The target was a multi-ubiquitin domain-containing protein from bacteria; the chain shown may be only one domain of it. The binder was an antibody Fv, a heavy and a light variable domain that meet the target side by side. No laboratory measurements were used here: the structures and the binding outcomes alike were computed predictions.

Target sequence: MVVNGREKTVPKGEYSFDQIVALAFDPVPTGNNIVFTITYRGGHGHKPEGILVEGESVKVKDGMIFNVKATDKS

Starting design: VH: QVQLVQSGAEVKKPGASVKVSCKASGYTSNDYKISWVRQAPGQGLEWMGWILDFLGVTSYNQKLQGRVTMTTDTSTSTAYMELRSLRSDDTAVYYCARRPIRGRKYREYWGQGTLVTVSS VL: DIVMTQSPDSLAVSLGERATINCKSSQSLLNPGVEMNALTWYQQKPGQPPKLLIYWSSTRASGVPDRFSGSGSGTDFTLTISSLQAEDVAVYYCQSQVSDSYTFGQGTKLEIK

Residues are counted straight along each chain as shown, not by an antibody numbering scheme.

The site centered on a target loop, F25 to T30, rich in proline and carrying one acidic residue, D26. Beside it lay a short helix with D18, Q19, A22 and L23, and strands and loops that supplied V10, P11, Y15, the basic residues R6 and K8, and the edge residue A70. The site therefore mixed greasy patches with isolated charges.

In the starting model, the heavy chain covered the helix side. L52, F54, L55 and V57 lay against L23, Q19, Y15 and V10, while K33 and R99 formed salt bridges with D26, and R102 did so with D18 and E54. I101 rested on Q19 and A22, and Y106 on P27. The light chain held the other side: W56 and Y55 covered P27, N31 and V34 met F25, D100 paired with K8, and Y102 hydrogen-bonded to D26. The starting design was the first current lead.

## Mutant 1: heavy R102->A, heavy Y106->S, light Y55->R

This mutant carried three changes together, and it was predicted to bind more weakly than the current lead, which stayed in place. In the lead, heavy R102 made salt bridges with target D18 and E54, heavy Y106 sat against P27, and light Y55 touched P27 and hydrogen-bonded to T30. The mutant's pose was too uncertain for its new contacts to be read. A plausible reason is the loss of charge and aromatic surface, but the three changes could not be separated.

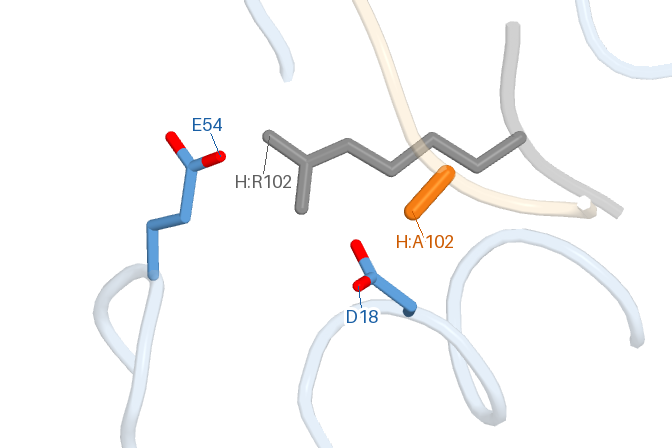
Close-up of heavy R102->A, with the old side chain in gray, the new one in orange and target residues D18 and E54 in blue. Here and below, any dashes link polar atoms that lie close in one sampled model; the text follows the consensus of the predictions, so the two can differ.

## Mutant 2: heavy V57->I

This single change on the second heavy-chain loop left predicted binding about where it was, and the current lead was kept. V57 had rested on target V10. The slightly larger isoleucine touched V10, P11 and Y15, a natural result of adding greasy bulk beside a greasy patch. Elsewhere, light S99 lost its packing against R6. The calculation gave the wider contact no clear credit.

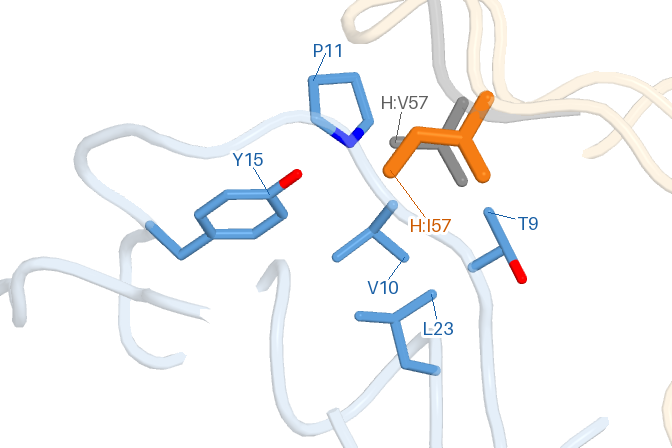
Close-up of heavy V57->I near target residues T9, V10, P11, Y15 and L23.

## Mutant 3: heavy L52->M, heavy Y106->D, light S99->G

The calculation neither favored nor disfavored this trio to any clear degree, so the current lead did not change. Methionine at heavy 52 kept the contact with target L23 that leucine had made, as might be expected of two flexible, greasy side chains. Heavy Y106 had covered P27, whereas D106 came only marginally near T30. Light G99 had just a faint contact with R6, where S99 had packed. Heavy R99 meanwhile gained contact with P27, which may have offset some of the loss.

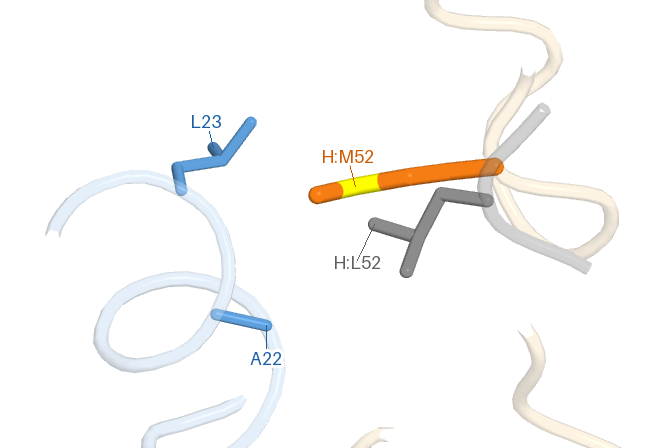
Close-up of heavy L52->M near target residues A22 and L23.

## Mutant 4: light Q97->T

Here one residue changed in the third light-chain loop, and the mutant was predicted to bind far more tightly. It became the current lead. Q97 had made only slight contact with target D26 and P27. The shorter T97 side chain hydrogen-bonded to the backbone of D26, in the middle of the central loop. Because this was a lone change, the predicted gain belonged to it, and the new polar bond is a likely contributor. The model also showed a new hydrogen bond from heavy D31 to Q19, while light S99 lost its packing on R6.

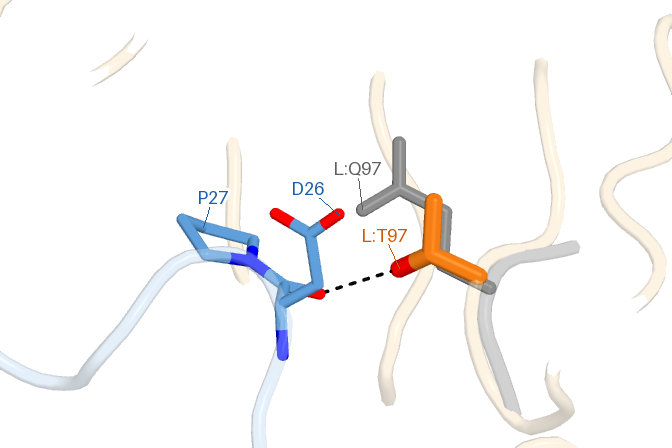
Close-up of light Q97->T near target residues D26 and P27.

## Mutant 5: light V34->A

Trimming this valine to alanine made little difference to predicted binding, and the current lead was retained. V34 had lain against target F25 and A70; A34 still reached F25 but no longer packed on A70. The smaller side chain offers less greasy surface, yet by this calculation the position tolerated the loss.

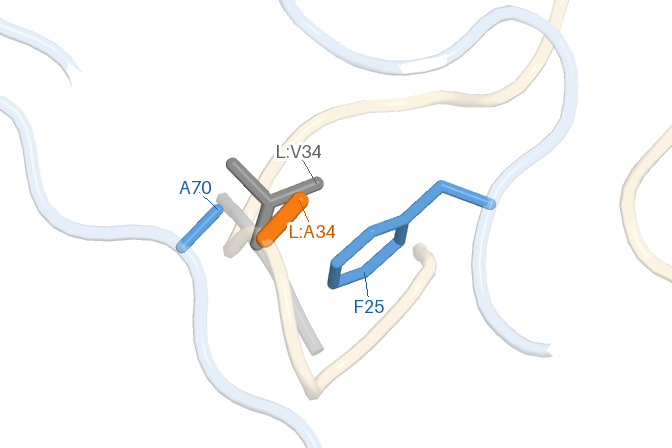
Close-up of light V34->A near target residues F25 and A70.

## Mutant 6: heavy K33->M, heavy L52->Y, light V34->A

This combination was disfavored by the calculation, and the current lead stood. Heavy K33 had paired its positive charge with target D26 and hydrogen-bonded to the backbone of A22. M33 still lay against D26 but, being uncharged, could form no salt bridge. Y52 touched both A22 and L23, where leucine had met L23 alone. Since V34->A had been neutral by itself, suspicion falls on the heavy-chain changes, with the lost charge pairing a reasonable candidate. The two were not tested apart.

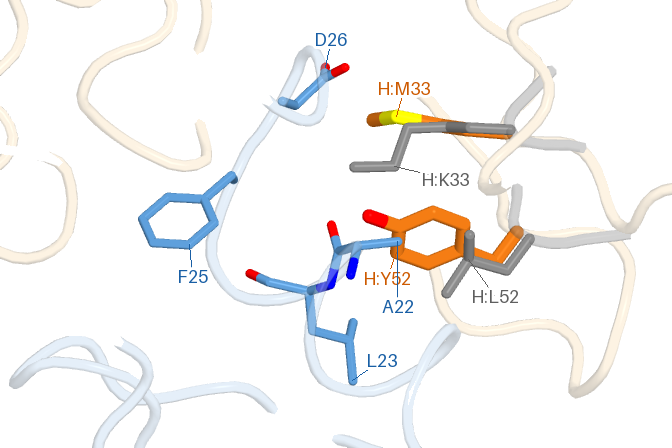
Close-up of heavy L52->Y and heavy K33->M near target residues A22, L23, F25 and D26.

## Mutant 7: heavy L55->I, heavy V57->L, light N31->Q

Predicted binding was about the same with these three changes, and the current lead was not replaced. Heavy I55 kept contact with target Y15 and exchanged Q19 for V10. Heavy L57 held on to V10 but gave up P11 and Y15. Light N31 had hydrogen-bonded to the backbone of A24 and packed on F25; Q31 kept only the packing. Heavy K33 also lost its hydrogen bond to A22. The swaps were conservative, greasy for greasy and amide for amide, which may be why the total effect was small.

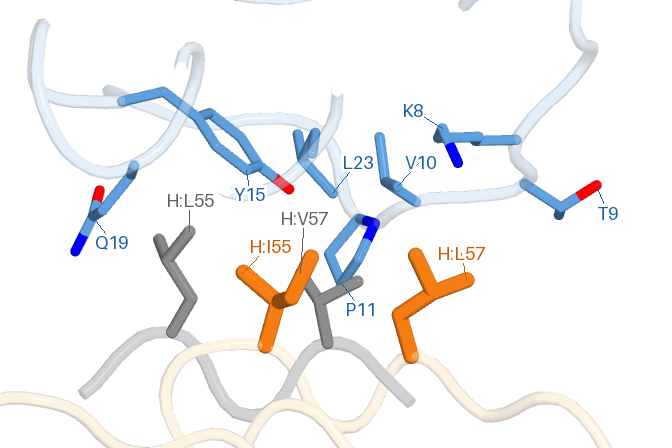
Close-up of heavy L55->I and heavy V57->L near target residues K8, T9, V10, P11, Y15, Q19 and L23.

## Mutant 8: heavy I101->N, heavy G103->H, light G33->K

The calculation disfavored this mutant, leaving the current lead unchanged. Heavy I101 had rested on target D18, Q19 and A22, but N101 made no lasting contact. H103 remained as marginal beside T30 as the glycine had been. Light K33, by contrast, gained contacts with N4 and F25 and a hydrogen bond to N67, while the backbone bond to A70 survived. Those gains did not rescue the mutant; replacing greasy isoleucine with a polar side chain may have cost more, though the changes came together.

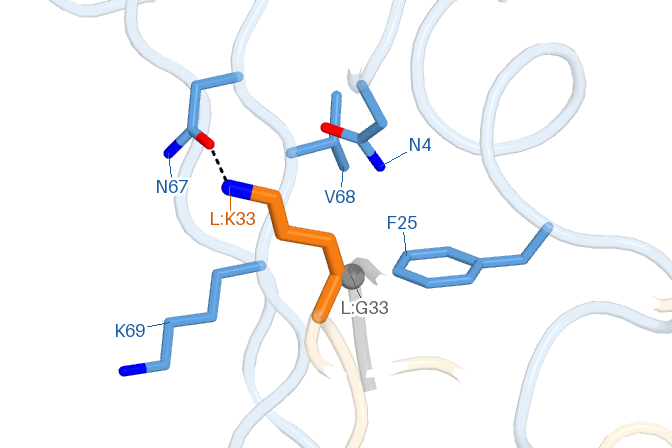
Close-up of light G33->K near target residues N4, F25, N67, V68 and K69.

## Mutant 9: heavy L55->Y, heavy I101->L, heavy R102->F

Three heavy-chain changes gave no clear shift in predicted binding, so the current lead carried on. Y55 met target P11, E14 and Y15 and hydrogen-bonded to the backbone of E14. L101 kept only A22 of the contacts isoleucine had made. F102 lost the salt bridges with D18 and E54 but packed on D18 and A22. The greasy, aromatic surface of phenylalanine may have partly made up for the missing charge, though the contributions of the three changes remained mixed.

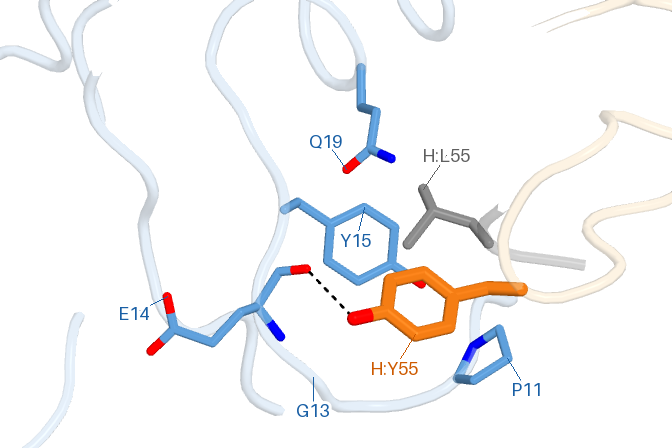
Close-up of heavy L55->Y near target residues P11, G13, E14, Y15 and Q19.

## Mutant 10: heavy D31->S, heavy K105->R, light G33->D

This mutant was predicted to bind more weakly, and the current lead remained. Heavy D31 had hydrogen-bonded to target Q19; S31 only grazed it. Heavy R105 stayed as marginal near T30 as K105 had been. Light D33 gained a salt bridge with K69 and contacts with N4 and F25, and kept the backbone bond to A70. On paper the light-chain change looked helpful, so the contact list does not settle why the whole mutant fell behind.

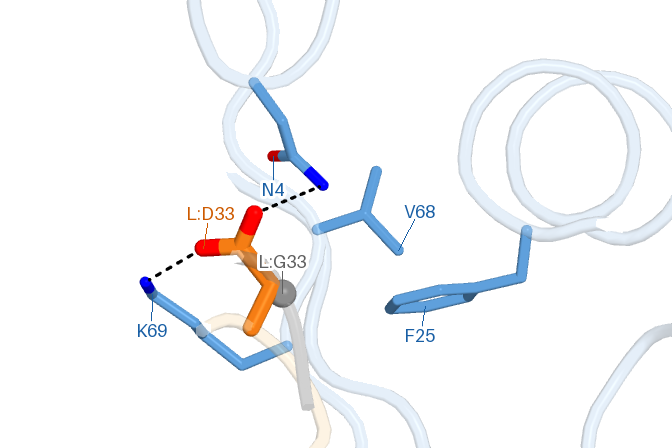
Close-up of light G33->D near target residues N4, F25, V68 and K69.

## Mutant 11: light N31->L

On its own, this change was disfavored by the calculation, and the current lead was kept. N31 had hydrogen-bonded to the backbone of target A24 and touched F25. L31 still touched F25 but could not make the hydrogen bond. Several neighbors shifted too: G33 lost its backbone bond to A70, and V34 and W56 lost packing on F25, while M36 gained P29. Glutamine here, in company, had also lost the A24 bond without a clear penalty, so that bond alone is not a full explanation. Leucine's lack of polarity may matter more.

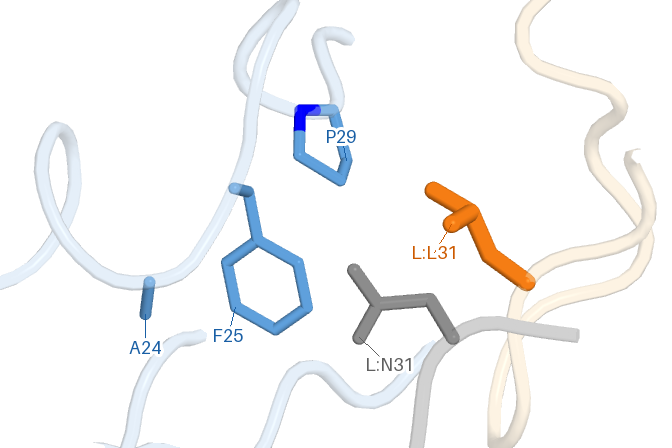
Close-up of light N31->L near target residues A24, F25 and P29.

## Mutant 12: light Y55->R, light T97->V, light S99->M

These light-chain changes together were predicted to bind far more weakly, and the current lead held. Y55 had covered target P27, T97 had hydrogen-bonded to the backbone of D26, and S99 had made faint contact with R6. No dependable placement emerged for the new side chains. Valine is similar in size to threonine but has no hydroxyl, so it could not replace that side-chain hydrogen bond. This is a likely part of the loss, not a proven share of it.

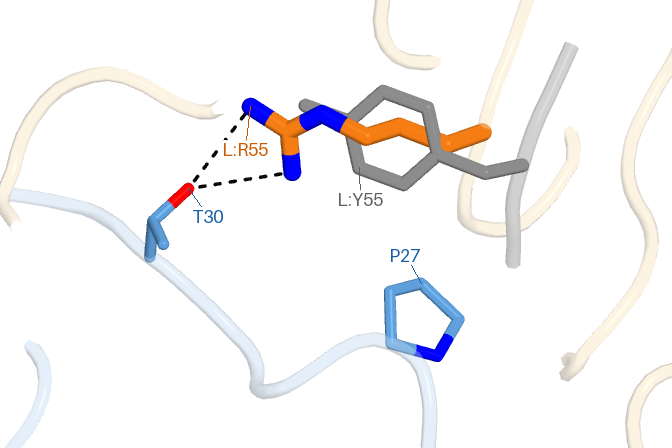
Close-up of light Y55->R near target residues P27 and T30.

## Mutant 13: heavy R102->Y, light S99->K, light D100->T

The calculation strongly disfavored this set, so the current lead was unchanged. Heavy R102 had bridged to target D18 and E54, and light D100 to K8; S99 sat loosely by R6. The mutant's contacts could not be modelled reliably. Both charge pairings were given up at once, and K99 placed a positive charge near the positive R6, which may have added repulsion.

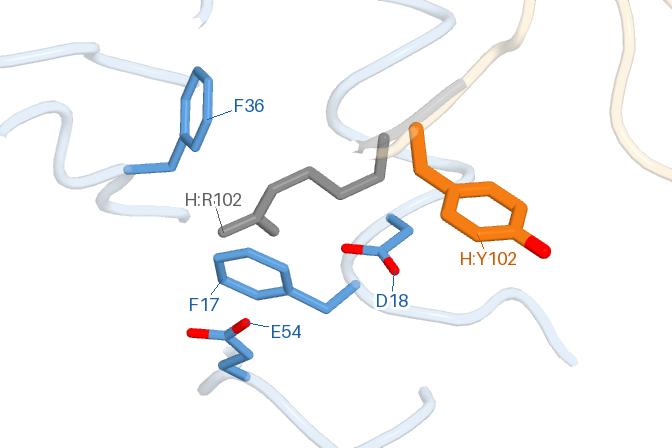
Close-up of heavy R102->Y near target residues F17, D18, F36 and E54.

## Mutant 14: heavy R104->T, heavy Y106->N, light W56->R

Predicted binding dropped by a large margin with these changes, and the current lead stayed. Light W56 had covered target F25, P27 and P29 and hydrogen-bonded to the backbone of P27. Heavy Y106 had also rested on P27, while R104 hovered near T30, G31 and N32. The new contacts were not resolved with any certainty. Swapping a broad aromatic side chain for a charged one on a greasy loop is a sensible suspect, although the trio was never split.

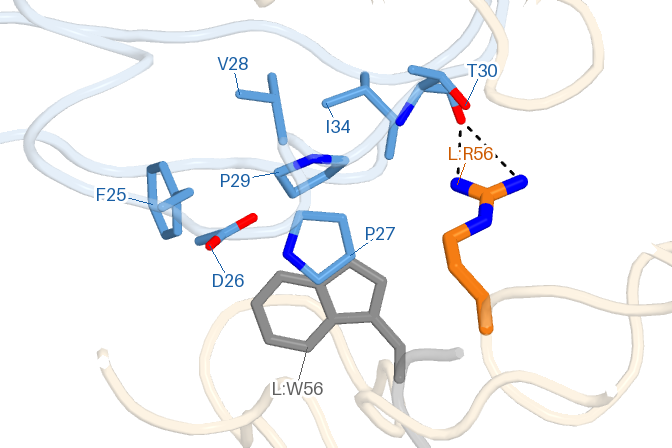
Close-up of light W56->R near target residues F25, D26, P27, V28, P29, T30 and I34.

## Mutant 15: heavy G103->E

This lone change was disfavored by the calculation, and the current lead was not displaced. G103 had made only slight contact with target T30, and E103 found no stable partner. Around it, heavy R104 gained a salt bridge with E54 and contact with F36, but K33 lost its hydrogen bond to the backbone of A22 and V57 lost P11 and Y15. A bulky, charged side chain in place of glycine may have disturbed the loop, though these mixed contacts do not prove it.

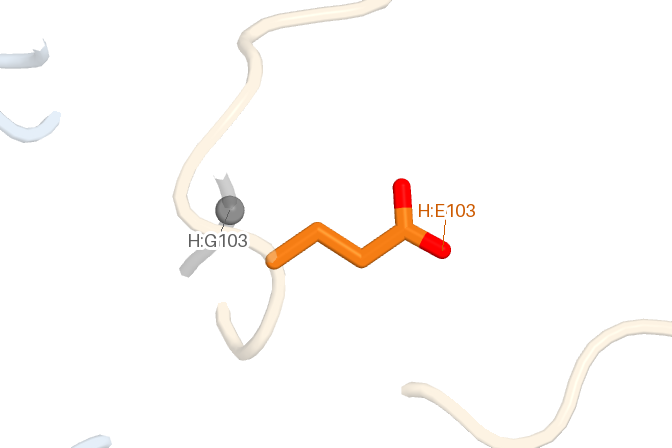
Close-up of heavy G103->E, where no target residue lies close enough to be drawn.

## Mutant 16: heavy R104->P, heavy Y106->L, light S99->T

This trio was predicted to bind more tightly, and it became the current lead. Heavy L106 kept the contact with target P27 that tyrosine had made. P104 retained a slight touch at T30, and light T99 packed on R6, where serine had only brushed it. Heavy F54 gained A22, and L55 and V57 gained L23, while D31 and K33 lost their hydrogen bonds to Q19 and A22, and L52 lost L23. More greasy contact is a plausible reason for the gain, but no single change can claim it.

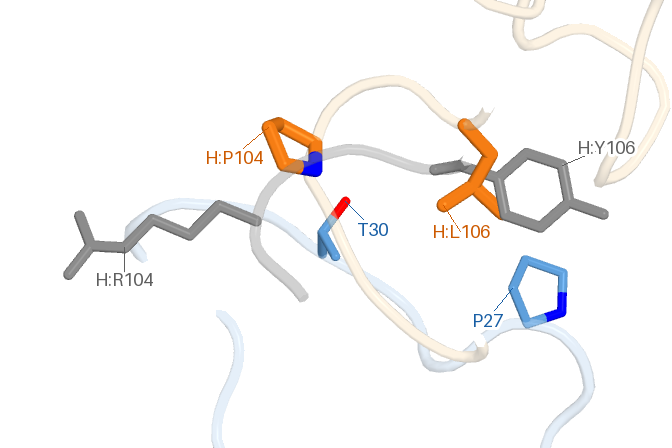
Close-up of heavy R104->P and heavy Y106->L near target residues P27 and T30, with the old binder laid onto the new pose.

## Mutant 17: light Y102->K

Changing this tyrosine to lysine was predicted to weaken binding, so the current lead remained. Y102 had hydrogen-bonded to target D26, and K102 formed a salt bridge with the same residue. That looks like a fair trade by charge, and heavy D31, L52 and I101 even gained contacts with Q19, L23 and D18. However, heavy K33 lost its packing on D26, F54 lost A22 and L55 lost L23. The contacts do not fully explain the result; the loss of an aromatic ring may have contributed.

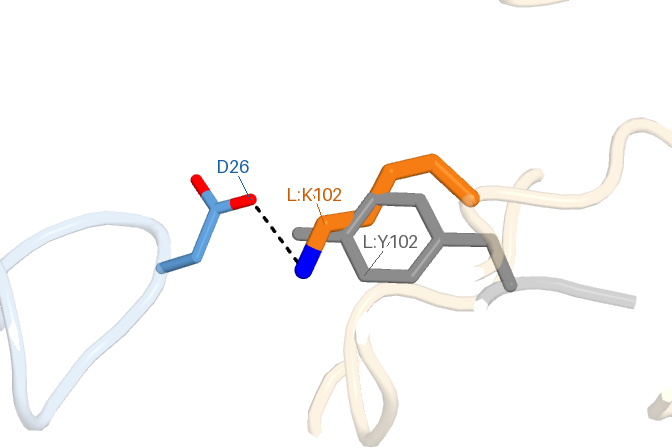
Close-up of light Y102->K near target residue D26.

## Mutant 18: heavy R102->S, light G33->P, light D100->E

This combination was predicted to bind far more weakly, and the current lead was retained. In that lead, heavy R102 hydrogen-bonded to the backbone of target D18 and packed on V28; S102 had only a trace of contact with D18. Light P33 gained N4 and F25 and kept the backbone bond to A70, and E100 kept the salt bridge with K8. Light P32, however, lost its backbone hydrogen bond to K69. The short serine's lost reach is one likely factor, but the size of the drop was not explained by contacts alone.

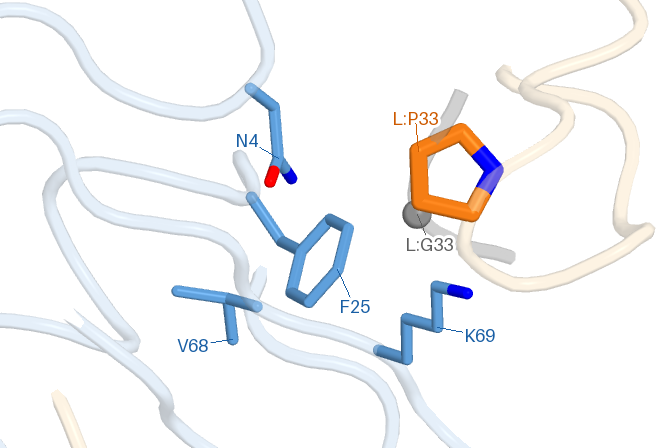
Close-up of light G33->P near target residues N4, F25, V68 and K69.

## The final design

The best design overall was mutant 16, which also carried the light Q97->T change from mutant 4. It was predicted to bind far more tightly than the starting design, with moderate confidence in its modelled interface.

Final design: VH: QVQLVQSGAEVKKPGASVKVSCKASGYTSNDYKISWVRQAPGQGLEWMGWILDFLGVTSYNQKLQGRVTMTTDTSTSTAYMELRSLRSDDTAVYYCARRPIRGPKLREYWGQGTLVTVSS VL: DIVMTQSPDSLAVSLGERATINCKSSQSLLNPGVEMNALTWYQQKPGQPPKLLIYWSSTRASGVPDRFSGSGSGTDFTLTISSLQAEDVAVYYCQSTVTDSYTFGQGTKLEIK

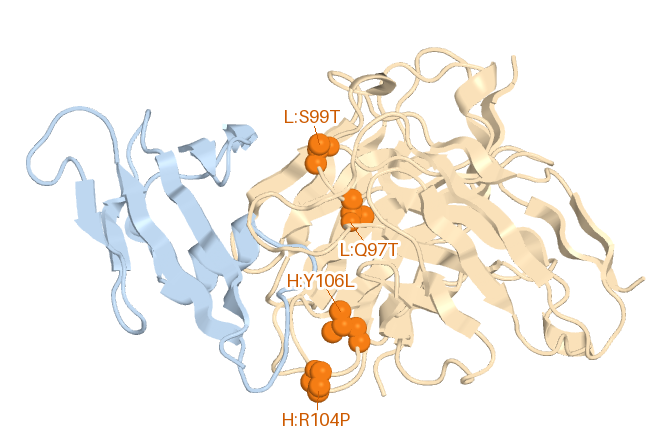
The whole final complex, with the target in pale blue, the binder in pale orange and the side chains that differ from the start as orange spheres.

## What this target wanted from a binder

The predictions favored a binder that covered the F25 to T30 loop with greasy and aromatic side chains while answering its polar and charged points. The clearest single lesson was light 97: threonine, whose side chain hydrogen-bonded to the backbone of D26, was strongly favored over glutamine. Light W56 and Y55 supplied broad contact around P27, and their replacement by arginine appeared only in disfavored mutants, always with other changes. Light Y102 was favored over lysine even though lysine could pair with D26.

On the helix side, heavy 52, 55 and 57 suited greasy side chains and tolerated several conservative swaps, so they offered room for variation more than proven gains. Heavy 106 did well as leucine against P27 within the winning trio; serine and asparagine there came in losing groups, while aspartate came in a neutral one.

Charge mattered by location. Keeping heavy K33 opposite D26 and light D100 opposite K8 was the cautious choice, though neither was changed alone. Heavy R102 was less clear-cut: alanine, tyrosine and serine appeared in disfavored mutants, but phenylalanine was tolerated in a mixed one. Light N31 was better left polar than made leucine, and light V34 could shrink to alanine without clear cost.

The predictions also advised caution with heavy G103, where glutamate alone was disfavored, and with light G33, whose lysine, aspartate and proline versions all came in losing groups despite added contacts. That is the broader lesson: a longer contact list did not guarantee a better predicted binder. What was favored was the right kind of side chain in the right place, without upsetting its neighbors.